# Substitutions in a nanobody against the flagellar secretion chaperone FliS

The target was FliS from Gammaproteobacteria: MNGINTYKSVGADSASPHKLIQMLFDTYLVRIDQAITALENQNMNAKGTAISKALAIIGGLEEGLDLEKGGELAENLQSLYRYVRERLLVATDKNDVEELKKARDLIFPIKDAWDQIPAEYHNHQE

The starting nanobody, numbered sequentially along its chain, was: QVQLVESGGGLVQAGGSLRLSCAASGSSFSFLKMGWYRQAPGKQRELVAAIYIDGNTKYADSVKGRFTLSRDNAKNTVYLQMNSLKPEDTAVYYCNVRSLGSYWGQGTQVTVSS

Here is the predicted structure of the unmutated complex.
């Protein structure tokens, strides 16, 4: 899988490009689980905070895409991130736990594939 | 494993209509882009239409206004409505679905007679 070029390089003081995206995926999943728990406990303030943070992460993932070097995979991920954003907005509008679970399940396989990229590719920045 | 079930091909007179469908299954992750390619004898395979998970579509210029692509994300199924068919549309039509990999159907013959 040659997905590392899908995202733009980051500045000199950053973690590896792979590590930064991995952290975004991991944090996104935490925020979705927090939103689910908040809804199950009828805590609307905590739900709103968690979903707002999840939306920000999806925005960062989309903005981080390199549509020129990432080619078709970057375009496909852009469409996925836009779809996920829409699902999160529906979930918070309707307080719908099942939509949150769907939004989690849309990202989890991408995160899983990202985690499987061999370490020798983690620092390729061209 | 990804499995693709194509249907809807056949023989039709010029000016007629056909509806192709392709149902994708066997993966735990979403299909990011679905669509159709076609290949006429002696020609290169060409994109006919593609639809992204967010509903955005792309069409070949030769089919714009005549073909309509849609998808049902819950069923992972894509539909190609082909209207005003011409003999030049005669080809094998291949379903293509994209996740982290690319998967192709076996193809279905569409024949448009004069």
């Amino acid at each position: 899988m040659n997905g590392i070029n899908t995202y733009k390089s980051v500045g000199a003081d950053s973690a590896s490009p792979h590590k930064l995206i991995q952290m975004l995926f991991d944090t996104y999943l935490v925020r979705i689980d927090q939103a689910i728990t908040a809804l199950e406990n009828q805590n609307m303030n905590a739900k709103g905070t968690a979903i707002s943070k999840a939306l920000a992460i999806i925005g960062g993932l989309e903005e981080g895409l390199d549509l020129e070097k990432g080619g078709e995979l970057a375009e496909n991920l852009q469409s996925l991130y836009r779809y996920v954003r829409e699902r999160l907005l529906v979930a918070t509008d309707k307080n719908d736990v099942e939509e949150l679970k769907k939004a989690r399940d849309l990202i989890f396989p991408i995160k899983d594939a990202w985690d499987q990229i061999p370490a020798e590719y983690h620092n390729h920045q061209e | 494993q990804v499995q693709l079930v194509e249907s809807g091909g056949g023989l039709v007179q010029a000016g007629g209509s056909l509806r192709l469908s392709c149902a994708a299954s066997g993966s735990s992750f979403s299909f990011l882009k679905m669509g159709w390619y076609r290949q006429a004898p002696g020609k290169q395979r060409e994109l006919v239409a593609a639809i992204y998970i967010d509903g955005n579509t792309k069409y070949a210029d030769s089919v714009k206004g005549r073909f309509t692509l849609s998808r049902d994300n819950a069923k992972n199924t894509v539909y190609l409505q082909m209207n005003s068919l011409k003999p030049e549309d005669t080809a094998v039509y291949y379903c293509n679905v994209r996740s982290l990999g690319s998967y192709w159907g076996q193809g279905t013959q569409v024949t448009v007679s004069s």

All structures and outcomes here came from computational prediction, and none was measured in an assay.

1. When R98T was introduced into the starting design, predicted binding improved greatly. The starting design could not be placed reliably on FliS, whereas this mutant could, with T98 in CDR3 just grazing target E72 and N76. So light a contact hardly explained the gain, though removing a long, charged side chain may have let the nanobody settle. This mutant became the running best.

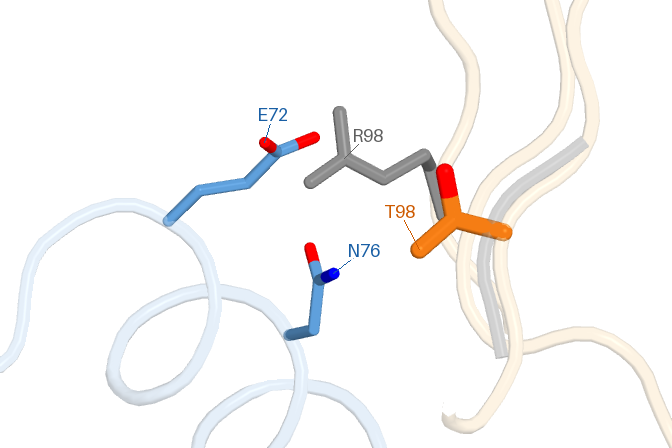
R98T near target E72 and N76, with the old side chain gray, the new one orange and target residues blue. Throughout, dashed lines are the polar contacts of just the one model drawn; only those that persist from model to model count as bonds in the text.

2. With the running best as the baseline, I53V sharply lowered predicted affinity. I53, in CDR2, had rested against target S79, L80 and Y83, and the mutant had no dependable binding mode. Valine is just one carbon smaller, which suggested that this largely hydrophobic patch needed a close fit.

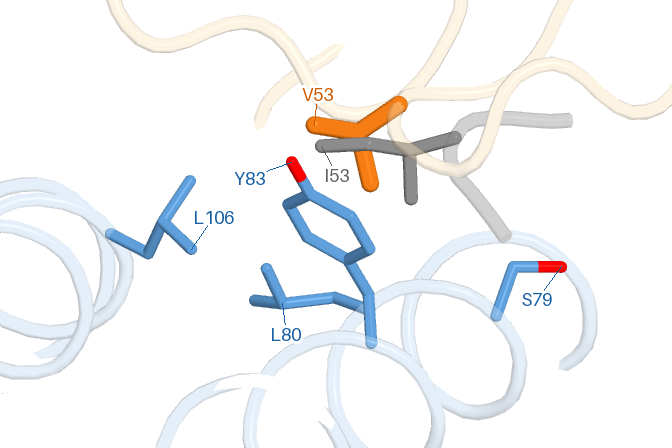
I53V with target S79, L80, Y83 and L106.

3. D54N was expected to weaken the complex greatly. D54, in CDR2, had lain against target S79, and the mutant's position became uncertain. Asparagine keeps the size of aspartate but lacks its charge, so the carboxylate may have mattered, although the contact alone did not show why.

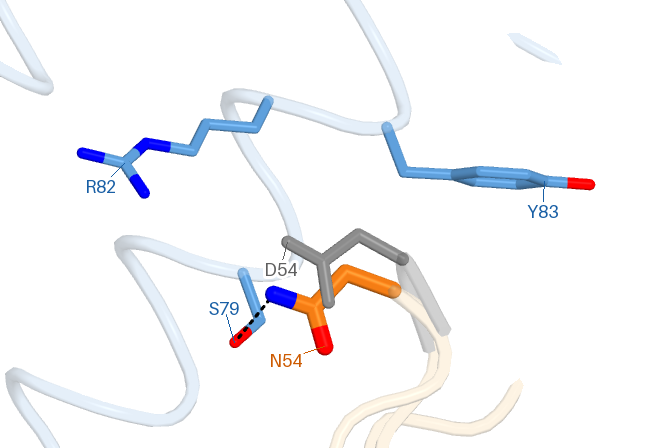
D54N with target S79, R82 and Y83.

4. With K33A present, the binder's modelled hold loosened severely. K33, in CDR1, had leaned on target E72 and formed a salt bridge with it. Alanine offers neither that reach nor a positive charge, which probably explained why no reliable complex emerged.

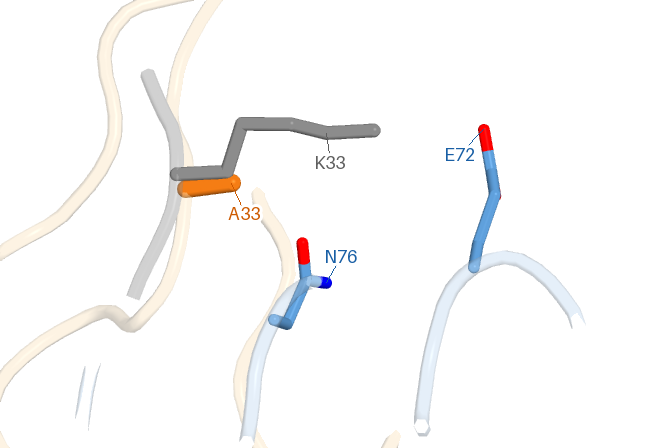
K33A with target E72 and N76.

5. Carrying Y52N, the binder was predicted to bind far worse than the running best. Y52, in CDR2, had covered target E75, N76 and S79 and hydrogen-bonded to E75. The mutant could not be placed with confidence, perhaps because short, polar asparagine supplied too little nonpolar surface.

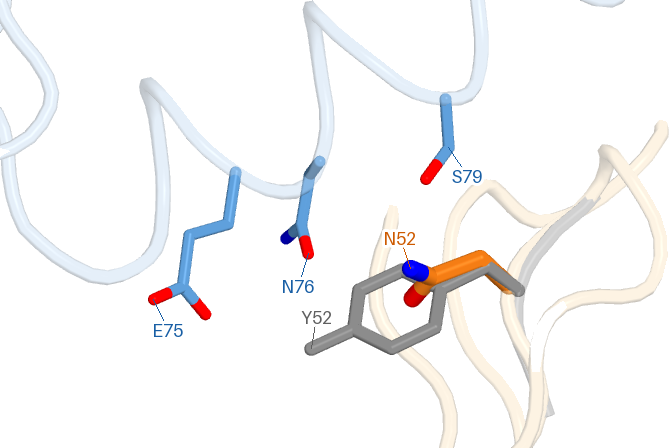
Y52N laid onto the earlier design's pose, with target E75, N76 and S79.

6. When D54Q was introduced, predicted binding weakened drastically. The binder's D54 had touched target S79, but glutamine left no trustworthy arrangement to inspect. A longer neutral amide had failed like the shorter one, again pointing to the carboxylate.

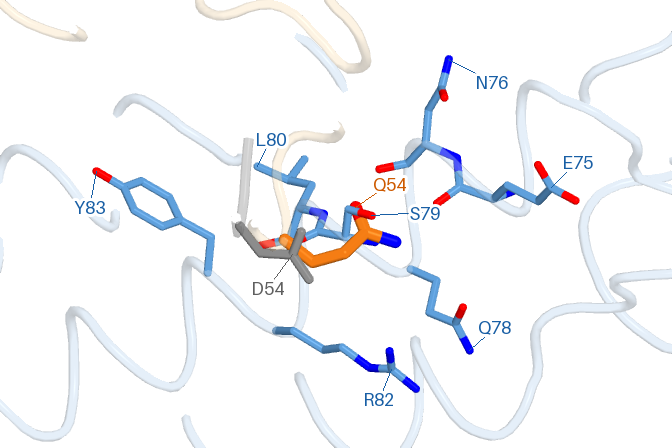
D54Q laid onto the earlier design's pose, with target S79, R82, Y83 and their neighbours.

7. Against the running best, K33S greatly lowered computed affinity and left the binding mode unresolved. Serine can form hydrogen bonds, but it is short and neutral and could not reproduce the lysine's salt bridge to target E72. Polarity alone seemed insufficient here.

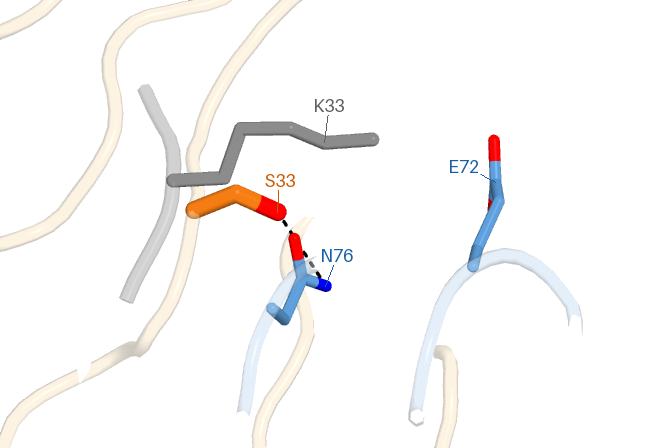
K33S with target E72 and N76.

8. I53F was expected to destabilize the complex severely. Isoleucine had fitted against target S79, L80 and Y83, while the phenylalanine mutant found no reliable placement. With both a smaller and a larger hydrophobic residue faring badly, shape appeared to count as well as hydrophobicity.

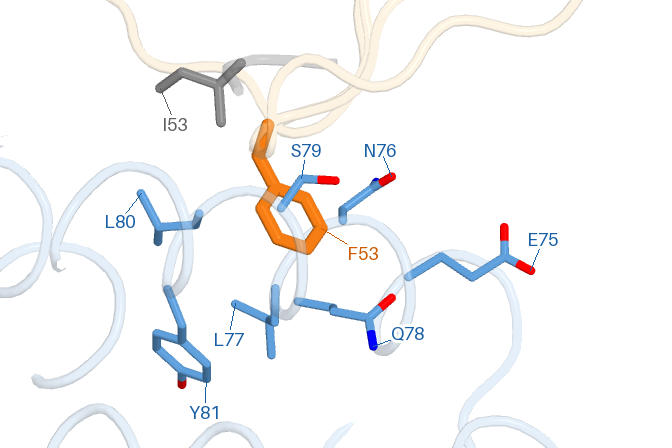
I53F laid onto the earlier design's pose, with the target stretch from E75 to Y81.

9. With K58N in place, the predicted grip on FliS became far looser. K58, in CDR2, had formed a salt bridge with target E75, and without it the binder's position was uncertain. At this stage, a positive charge facing that glutamate seemed valuable.

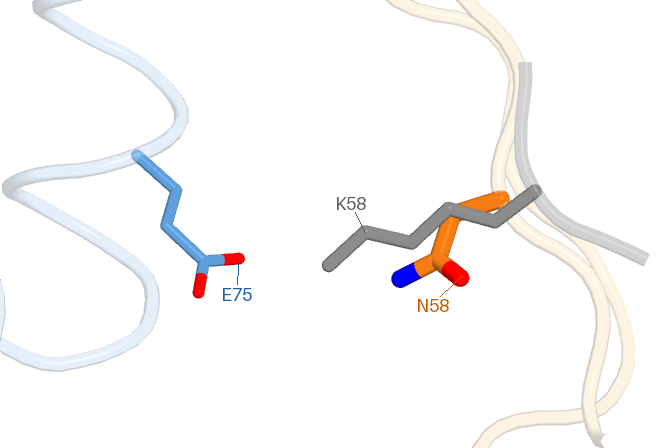
K58N with target E75.

10. Carrying I53Q, the binder was greatly impaired in predicted binding, with no dependable complex. Glutamine put a polar amide where isoleucine had met target S79, L80 and Y83. Burying an amide is costly unless it finds hydrogen-bond partners, so the patch probably suited it poorly. The running best still carried only R98T.

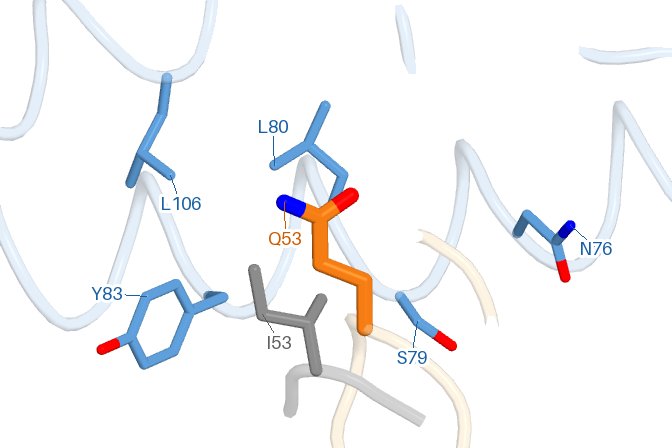
I53Q laid onto the earlier design's pose, with target S79, L80, Y83 and L106.

11. When S30V was introduced, predicted binding improved greatly. S30, in CDR1, had only brushed target L106, whereas V30 sat against target P109, a contact that the binder's F29 gave up. The binder's framework residue N73 also gained a hydrogen bond to target Y83. A compact nonpolar side chain probably seated the loop better on this hydrophobic surface, and S30V joined the running best.

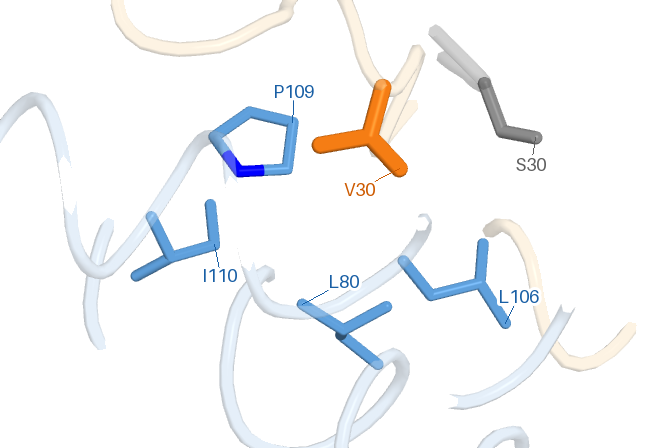
S30V with target L80, L106, P109 and I110.

12. Relative to the running best, L32F kept predicted affinity near baseline. L32, in CDR1, had contacted target N76 and L80, and F32 additionally reached L77 and I110. The binder's V30 picked up target L80, but its L100 lost target I110. The larger ring seemed to redistribute packing without a net benefit, and L32 stayed.

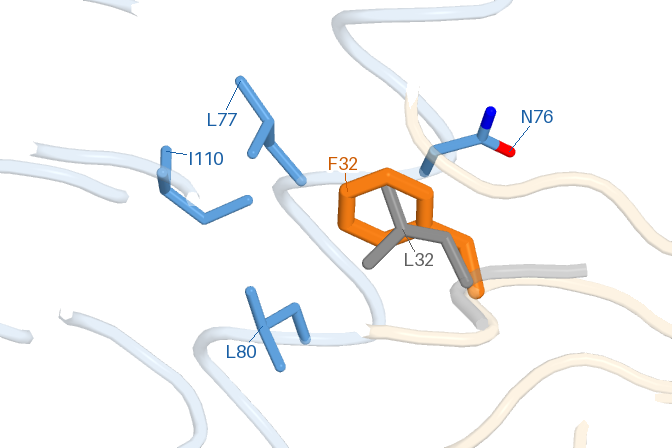
L32F with target N76, L77, L80 and I110.

13. Y52L was expected to strengthen the complex. Leucine kept the contact with target S79 while giving up tyrosine's contacts with E75 and N76, including the hydrogen bond. In exchange, the backbones of binder I53 and D54, and the D54 side chain, formed hydrogen bonds to S79. The smaller residue apparently let CDR2 sit more snugly on the helix. Y52L was carried forward with R98T and S30V.

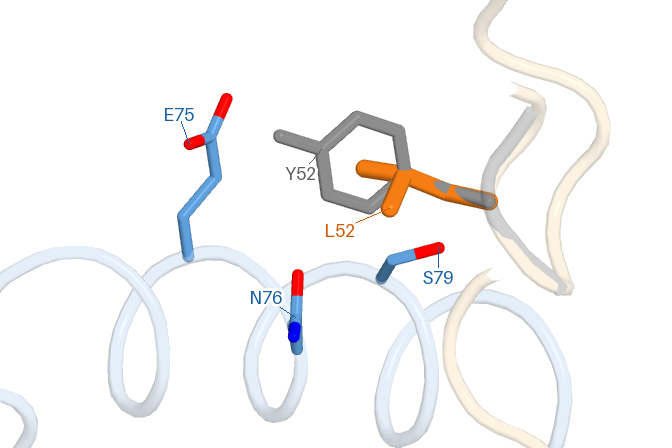
Y52L with target E75, N76 and S79.

14. With L52P present, the modelled hold slackened greatly. Proline only skimmed target S79, where leucine had made firm contact, and the backbone hydrogen bonds from binder I53 and D54 to S79 disappeared. A new contact between binder K33 and target N76 did not compensate. Proline's constrained backbone probably distorted the loop.

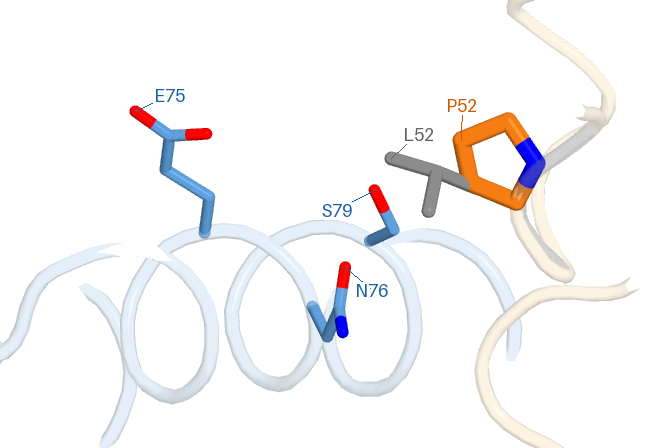
L52P with target E75, N76 and S79.

15. Carrying L52I, the binder was predicted to bind far worse than the running best, and it could no longer be positioned reliably. Isoleucine has the same atoms as leucine but branches closer to the backbone. That shape may have been incompatible with the close approach to target S79.

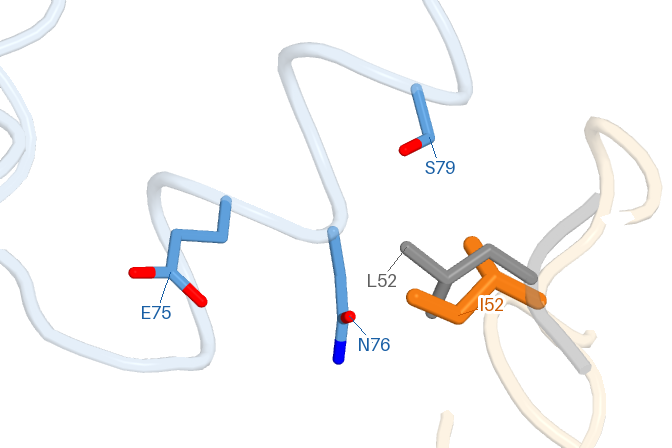
L52I with target E75, N76 and S79.

16. When D54N was introduced again, now into the updated running best, predicted binding weakened greatly. N54 still touched target S79, but both the side-chain and backbone hydrogen bonds of D54 were gone, as was the backbone bond from binder I53. This suggested that aspartate helped organize the surrounding hydrogen bonds, consistent with the earlier losses at this position.

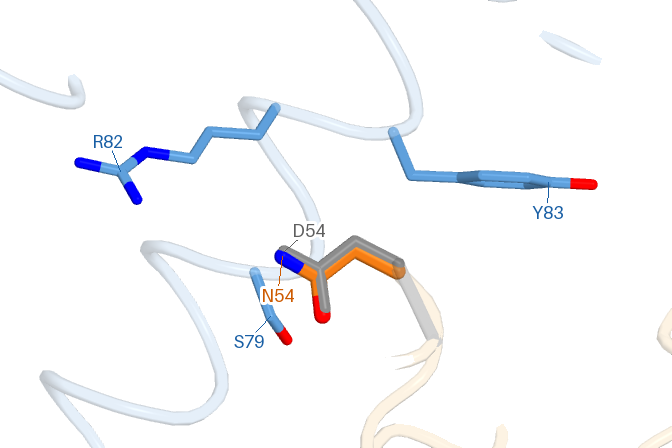
D54N with target S79, R82 and Y83.

17. With the running best as the baseline, L52R left computed affinity about the same. Arginine retained leucine's contact with target S79 and added packing and a salt bridge with E75, plus a hydrogen bond to N76. The cost of desolvating and ordering a flexible, charged side chain may have offset those gains. L52 was retained.

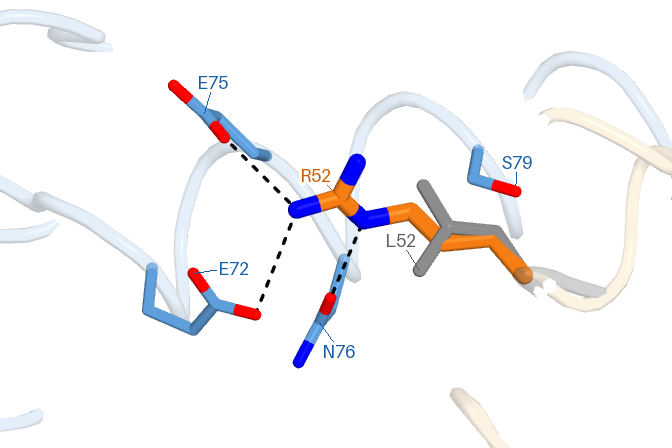
L52R with target E72, E75, N76 and S79.

18. V30F was expected to weaken the complex greatly. In the running best, V30 by now nestled against both target P109 and I110, whereas F30 lay against L106 instead. The ring was probably too bulky for the spot that valine occupied.

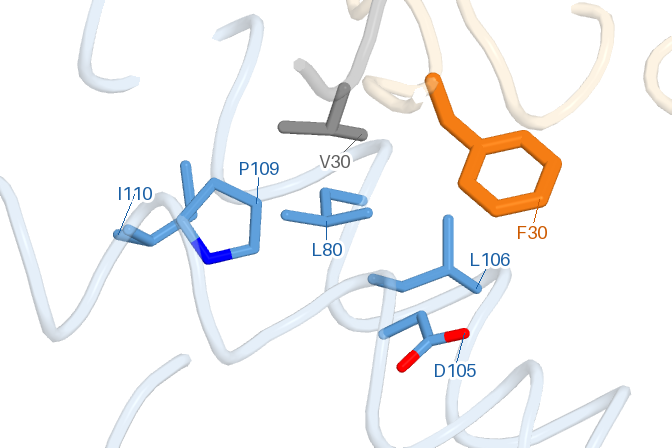
V30F with target L106, P109, I110 and their neighbours.

19. With V30S restoring the original residue, the predicted hold loosened sharply. Serine lost valine's contacts with target P109 and I110 and made only glancing contact with L106. The reversal supported the inference that this position needed a compact hydrophobic side chain.

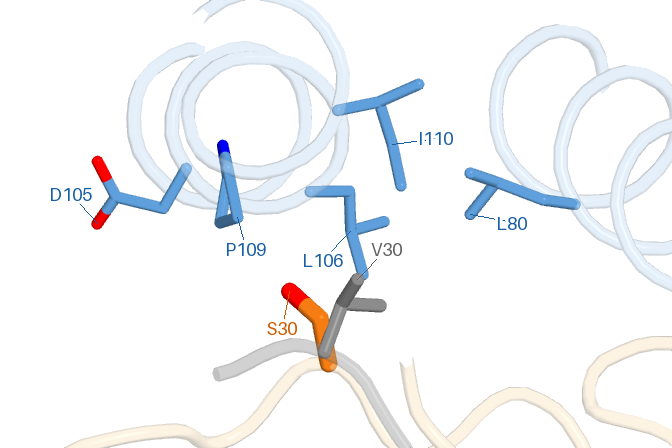
V30S with target L106, P109, I110 and their neighbours.

The best design overall carried S30V, Y52L and R98T. It had a confidently modelled interface and was predicted to bind far better than the starting nanobody.

Its sequence was: QVQLVESGGGLVQAGGSLRLSCAASGSSFVFLKMGWYRQAPGKQRELVAAILIDGNTKYADSVKGRFTLSRDNAKNTVYLQMNSLKPEDTAVYYCNVTSLGSYWGQGTQVTVSS

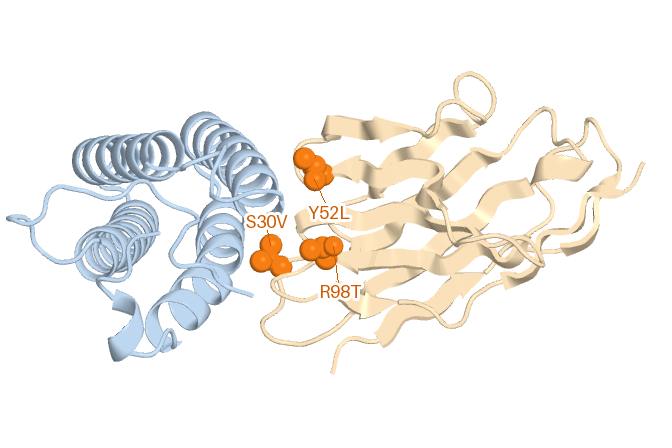
The whole final complex, with the target pale blue, the binder pale orange and the side chains that differ from the start as orange spheres.

The predictions favored a binder that fitted closely against a helical face of FliS. On its hydrophobic part, binder V30 met target P109 and I110, L100 also met I110, and L32 met N76 and L80. Position 30 called for a compact nonpolar residue, with serine and phenylalanine both disfavored, while position 32 tolerated phenylalanine without gain. Against target S79, L80 and Y83, position 53 favored isoleucine over the smaller, larger and polar alternatives tried.

Target S79 was the hydrogen-bonding centre, engaged by the backbones of binder I53 and D54 and by the D54 side chain. The predictions favored keeping that aspartate over either amide. At binder position 52, leucine and arginine did about equally well and tyrosine less well, while asparagine, proline and isoleucine were best avoided. This suggested a side chain with a nonpolar stem, no branch next to the backbone and no proline-like constraint. Nearby, binder N73 hydrogen-bonded to target Y83, although it was never varied.

Along the acidic part of the site, the predictions favored binder K33 paired with target E72, and disfavored small neutral replacements. Binder K58 also seemed worth keeping, though its salt bridge to target E75 was not among the final contacts. At binder position 98, threonine was strongly preferred to arginine for reasons the contacts left unclear. Throughout, close fit and intact hydrogen bonds to target S79 appeared to matter more than simply adding contacts.